Engineer: A tryptophan sits among the helices of this site, on a death-on-curing family protein from Rhizobium.

The target sequence is: MSKDPRWVTAEQVIALNEVIVQSTGEKHFVRDEASLDGALNRPLSYYQYEGVSEVHFLAAYLILAIGKAHAFEQGNKRTAWAAGRLFIHNNGYFLEISEGSQSFVATMVEHLMIDENTVDVLIAWLGDHIHAA

The starting minibinder is: MSSEDKEEEEELAEELYEELRERLEENRENFEERAKKIFGKLGGLDPEDFYTFYQIAYETEKEFIEGAISLALRALREARRRR

How does the binder meet that tryptophan?

Analyst: Its second helix lays Thr60, Glu63 and Phe64 against the target's Trp81, while its first helix covers the target's Ala15 and Val19. All structures here are computed, as is every verdict on binding; nothing is measured. Each variant is made from, and compared with, the parent sequence, meaning the best design so far. Edits are always to the binder.

Engineer: What would you expect Ser70Gln to do to binding, if anything?

Analyst: Probably nothing. Ser70, on the second helix, only grazes the target's Ser103, whereas glutamine reaches Gly100 and hydrogen-bonds to Gln102 and Ser103. Such bonds may merely replace bonds to water, and binder Glu61 loses contact with the target's Ile20. The parent sequence stays.

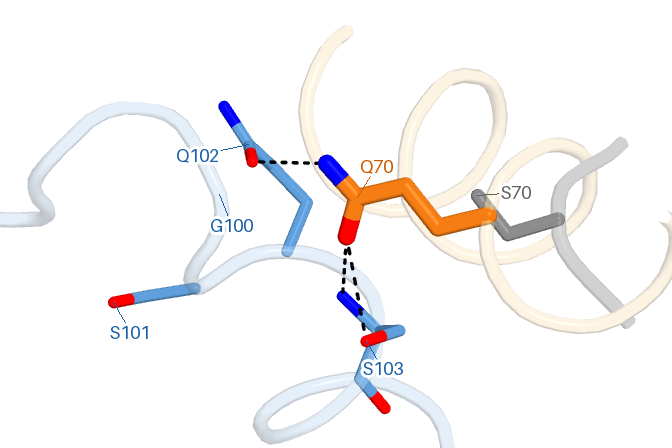
Ser70Gln near the target's Gly100, Gln102 and Ser103, with the old side chain gray, the new one orange and target residues blue. These views use one predicted model apiece and draw its polar contacts as dashes; some don't hold up in repeat predictions, and the text doesn't count them.

Engineer: Is Lys41Arg + Glu63Met a gain or a loss?

Analyst: A predicted gain. Arg41, ending the first helix, keeps the lysine's salt bridge to the target's Glu18. Position 63 trades a hydrogen bond to the target's Trp81 and a salt bridge to Arg85 for packing against Trp81, Val105 and Ala106, while still touching Gln102. That largely nonpolar patch plausibly suits methionine, though neither edit is isolated. Both carry forward.

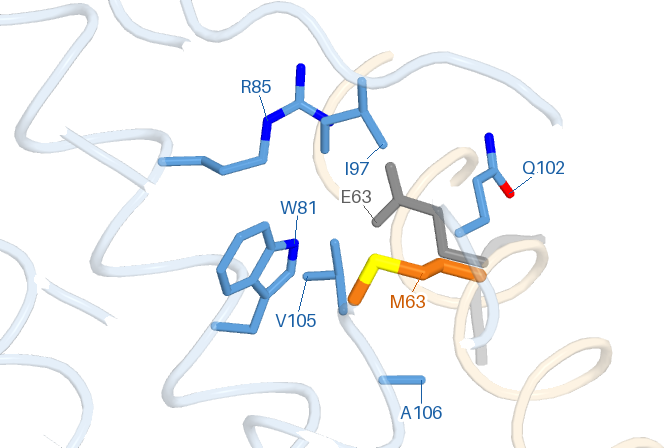
Glu63Met among the target's Trp81, Arg85, Gln102, Val105 and Ala106.

Engineer: Does Glu66His + Gly67Met retain less affinity than the parent sequence?

Analyst: No, it is predicted to hold more. Both old residues, on the second helix, only skim the target. His66 now rests against the target's Ser103, and Met67 against Ala106 and Glu110, although binder Met63 gives up Ala106. Replacing glycine may both fill space and steady the helix, but the credit belongs to the pair, which joins the parent sequence.

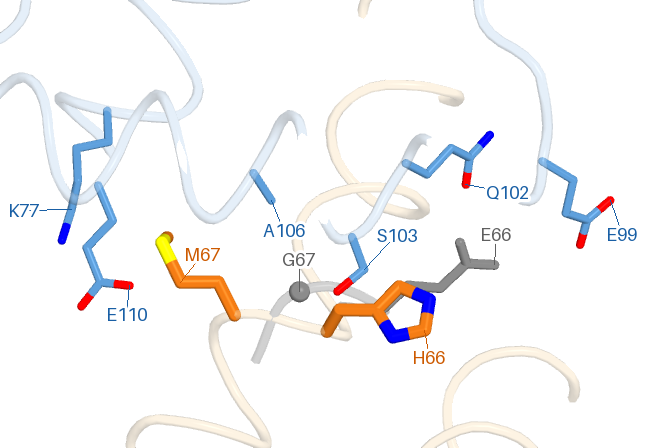
Glu66His + Gly67Met beside the target's Ser103, Ala106 and Glu110.

Engineer: What should Arg34Leu do to binding?

Analyst: Probably strengthen it. On the first helix, Arg34 leans on the target's Gln22; leucine keeps that contact and adds Val19 and Ser23. Binder Ala57 and Thr60 also pick up the target's Val19 and Ile20, respectively. Leucine seems to complete a nonpolar cover around Val19, and it is kept.

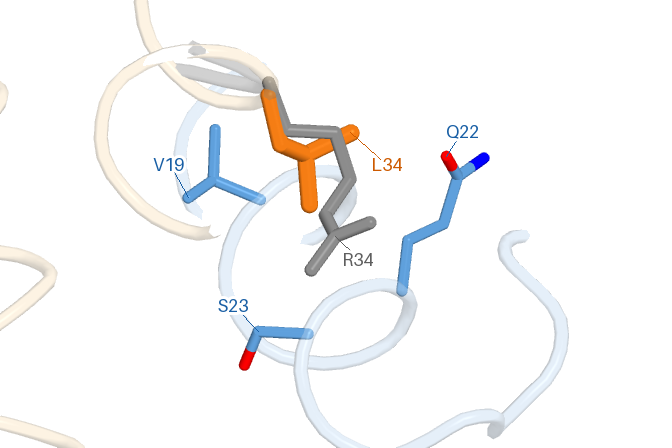
Arg34Leu beside the target's Val19, Gln22 and Ser23.

Engineer: Is Ile56Glu a gain or a loss, in your view?

Analyst: Seemingly a large loss. Ile56, on the second helix, nestles against the target's Ala82, Arg85 and Leu86. With glutamate there is no reliable model of the complex, so its contacts are unknown. Burying a charge here probably costs more than nearby Arg85 could repay. Isoleucine stays.

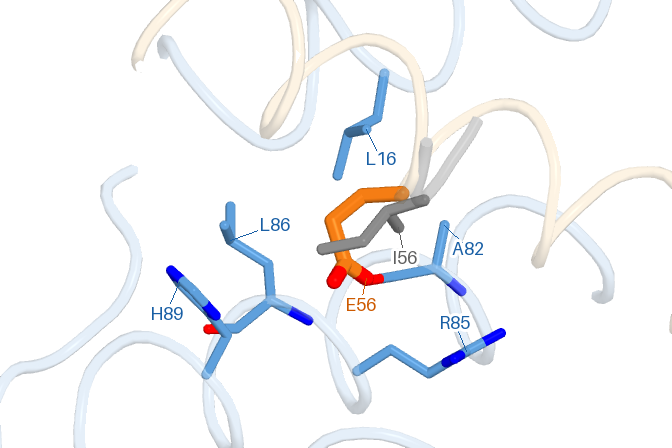
Ile56Glu laid onto the earlier design's pose, near the target's Ala82, Arg85 and Leu86.

Engineer: Does Leu71Arg + Arg77His retain less affinity?

Analyst: Yes, less is predicted. Farther along the second helix, Leu71 just brushes the target's Glu110. Arginine forms a salt bridge with it but also approaches the target's Lys77, a like charge that may offset the benefit. Binder position 77 has no lasting target contact either way, though it could still contribute. Neither edit is kept.

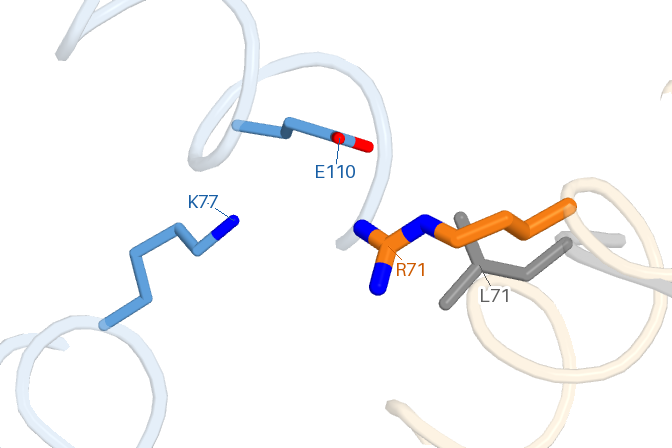
Leu71Arg near the target's Lys77 and Glu110, with the old binder laid onto the new pose.

Engineer: What do you expect from Ile38Val + Leu71Arg?

Analyst: Probably weaker binding. Val38, on the first helix, meets the same target residues as isoleucine: Ala15, Glu18 and Val19. Arg71 again pairs with the target's Glu110, and binder Glu61 loses its hydrogen bond to Ser23. Suspicion falls on the recurring arginine, but Lys77 is not close this time, so repulsion cannot be the whole explanation. The parent sequence stands.

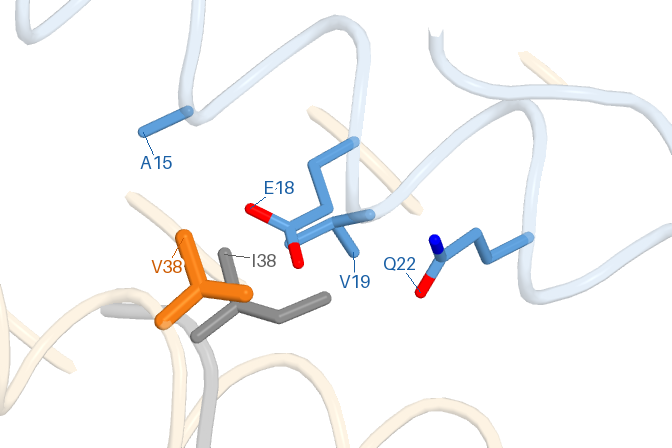
Ile38Val beside the target's Ala15, Glu18 and Val19.

Engineer: Is Tyr17Phe + Glu59Phe a gain or a loss?

Analyst: A large loss, by prediction. On the second helix, Glu59 has a salt bridge to the target's Arg85, which phenylalanine hardly reaches. On the first, removing Tyr17's hydroxyl ends a faint contact with the target's Glu99 and Gln102. Binder Glu61 also nears the target's like-charged Glu26, and Thr60 loses Ile20, though Met63 regains Ala106. The broken bridge is a plausible cause, but either edit could matter. Both are dropped.

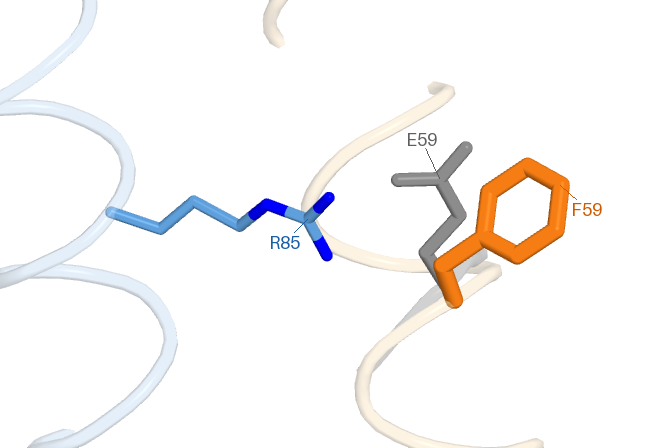
Glu59Phe beside the target's Arg85.

Engineer: Does Thr52Asn retain less affinity than the parent sequence?

Analyst: Yes, it is expected to retain less. Early in the second helix, Thr52 both hydrogen-bonds to the target's His89 and lies against it. Asparagine makes only glancing contact. Threonine's branched shape, with a hydroxyl beside a methyl, apparently fits better, so it stays.

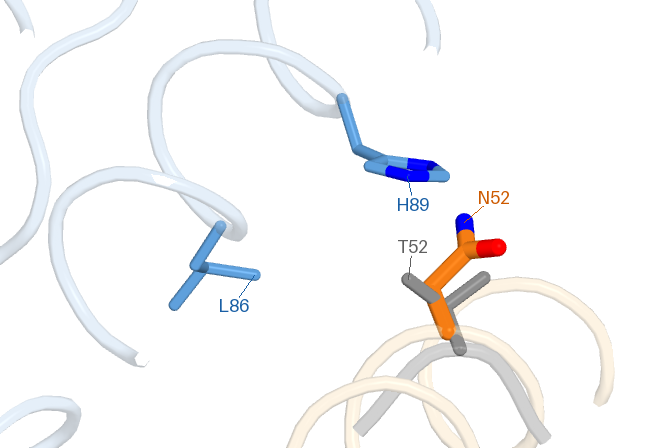
Thr52Asn near the target's Leu86 and His89.

Engineer: What would Arg41Asn + Glu61Arg do to binding?

Analyst: Probably weaken it greatly, and no trustworthy bound arrangement emerges. In the parent sequence, Arg41 pairs with the target's Glu18, while Glu61, on the second helix, touches Ile20, hydrogen-bonds to Ser23 and pairs with Arg78. The edits remove one charge and reverse the other, presumably setting arginine against arginine. Their shares cannot be separated, and neither is kept.

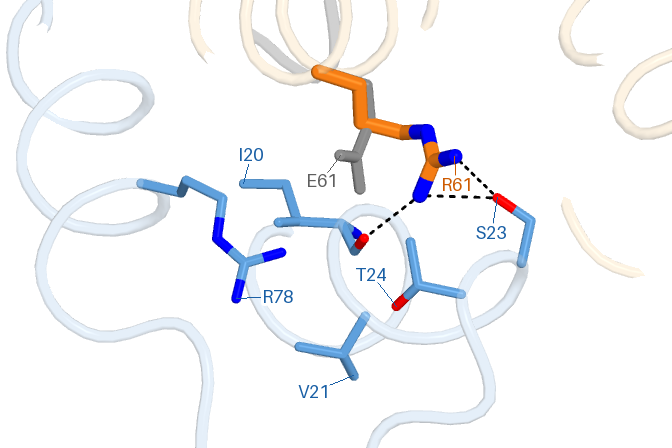
Glu61Arg near the target's Ile20, Ser23 and Arg78.

Engineer: Is Ile38Val alone a gain or a loss?

Analyst: Seemingly a gain. The smaller side chain still meets the target's Ala15, Glu18 and Val19. Elsewhere, binder Met63 recovers the target's Ala106 and Ala57 loses Val19, which does not clearly explain the result. It does point to Leu71Arg as the liability in their earlier pairing. Val38 enters the parent sequence.

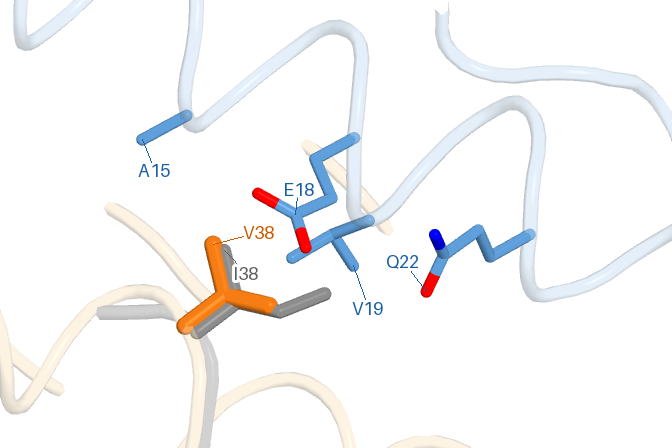
Ile38Val against the target's Ala15, Glu18 and Val19.

Engineer: Does Met67Gln retain less affinity?

Analyst: Yes, the prediction is less. Met67 lies against the target's Lys77, Ala106 and Glu110. Glutamine hydrogen-bonds to Glu110 and the Ala106 backbone but leaves Lys77. Binder Phe64 shifts from Lys77 to Ala106, Tyr17 loses a hydrogen bond to the target's Glu99, and Arg74 loses a salt bridge to Glu110. Nonpolar packing seems worth more here than the new bonds, so methionine stays.

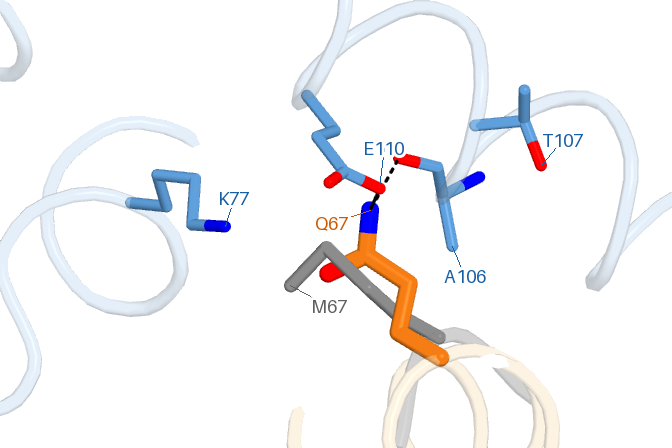
Met67Gln among the target's Lys77, Ala106 and Glu110.

Engineer: What do you expect Arg21Tyr + Ala35Ser to do?

Analyst: Probably weaken binding. Both sit on the first helix, where position 21 has no steady partner on the target and position 35 skims Val19, before and after. Binder Met63 and Phe64 gain some packing, but Met67 loses the target's Lys77 and Arg74 loses Glu110. Serine may suit the helix less than alanine, though the local contacts settle nothing. Neither edit is kept.

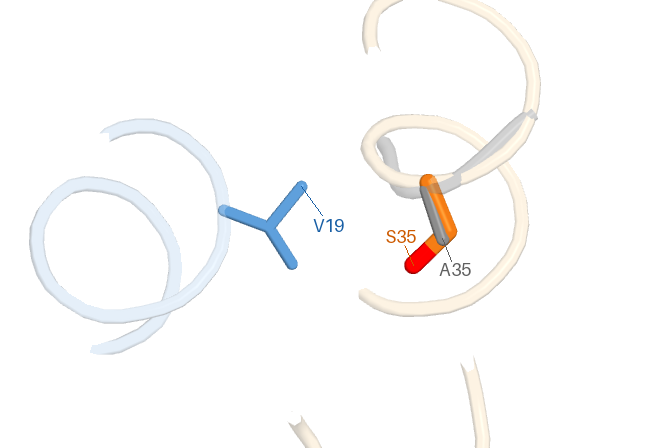
Ala35Ser beside the target's Val19.

Engineer: Is Arg28Lys + Lys62Ser a gain or a loss?

Analyst: Seemingly a large loss. Position 28, on the first helix, makes no lasting target contact. On the second, Lys62 grazes the target's Glu99 and Gln102, and serine only Gln102. Binder Phe64 gains the target's Ala106, while Arg74 again loses Glu110. These modest shifts do not account for such a drop. The parent sequence stays.

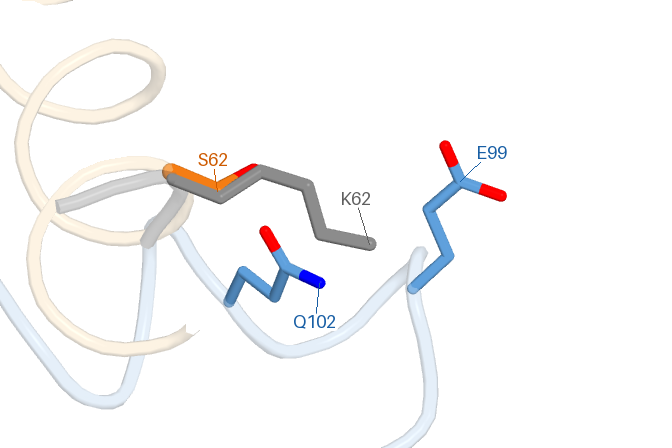
Lys62Ser near the target's Glu99 and Gln102.

Engineer: Does Tyr58Phe retain less affinity than the parent sequence?

Analyst: Yes, it is modelled to retain less, although neither ring at this second-helix position steadily touches the target. Binder Arg21 gains a salt bridge to the target's Glu99, and Phe64 shifts from Lys77 to Ala106. Binder Leu42 loses the target's Gln12, and Arg74 loses Glu110. The effect looks indirect, perhaps through the binder's own structure. Tyrosine stays.

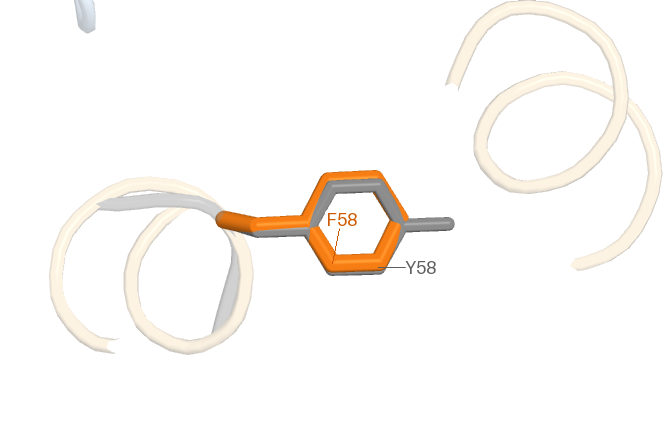
Tyr58Phe, with no target residue close enough to be drawn.

Engineer: What would you expect Arg23Tyr + Asn30Lys to do to binding?

Analyst: Probably weaken it greatly. Neither original residue, both on the first helix, has a steady target contact, yet the variant yields no dependable complex. The contacts offer no explanation, and both edits are discarded.

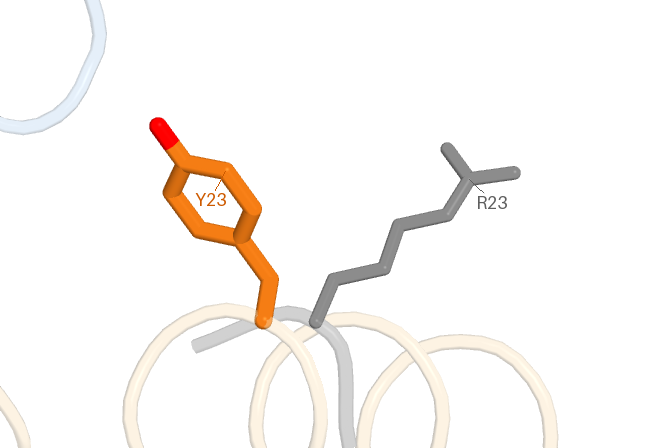
Arg23Tyr laid onto the earlier design's pose, with no target residue close enough to be drawn.

Engineer: Which design is best overall?

Analyst: The one carrying Arg34Leu + Ile38Val + Lys41Arg + Glu63Met + Glu66His + Gly67Met. It is predicted to bind far better than the start, with a confidently modelled interface.

Its sequence is: MSSEDKEEEEELAEELYEELRERLEENRENFEELAKKVFGRLGGLDPEDFYTFYQIAYETEKMFIHMAISLALRALREARRRR

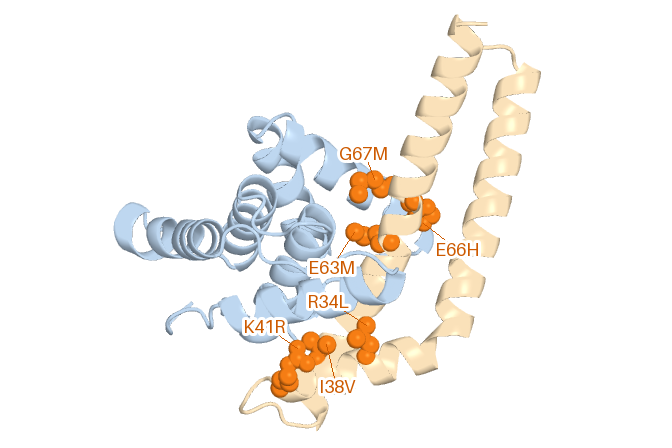
The whole final complex, with the target pale blue, the binder pale orange and side chains that differ from the start as orange spheres.

Engineer: What does this target want from a binder?

Analyst: The predictions favor nonpolar cover over its helices. Binder Phe31, Leu34, Val38 and Phe39 surround the target's Val19, with valine preferred to isoleucine at 38. Binder Phe53 and Ile56 cover the target's Leu86. Binder Thr60, Met63 and Phe64 meet the target's Trp81, and Met67 extends the packing toward Ala106 and Glu110.

Around that cover, the favored design matches charges: binder Arg41 with the target's Glu18, Glu59 with Arg85, Glu61 with Arg78 and Arg74 with Glu110. It also sets binder Thr52 against the target's His89, and His66 against Gln102 and Ser103. Several of these choices are tested only in pairs, or not at all.

The predictions argue against glutamate at binder position 56, asparagine at 52, glutamine at 67 and arginine at 71, and against disrupting the existing charge pairs. An added hydrogen bond or salt bridge does not by itself improve predicted binding, and even residues that seem clear of the target, such as binder Tyr58, call for caution.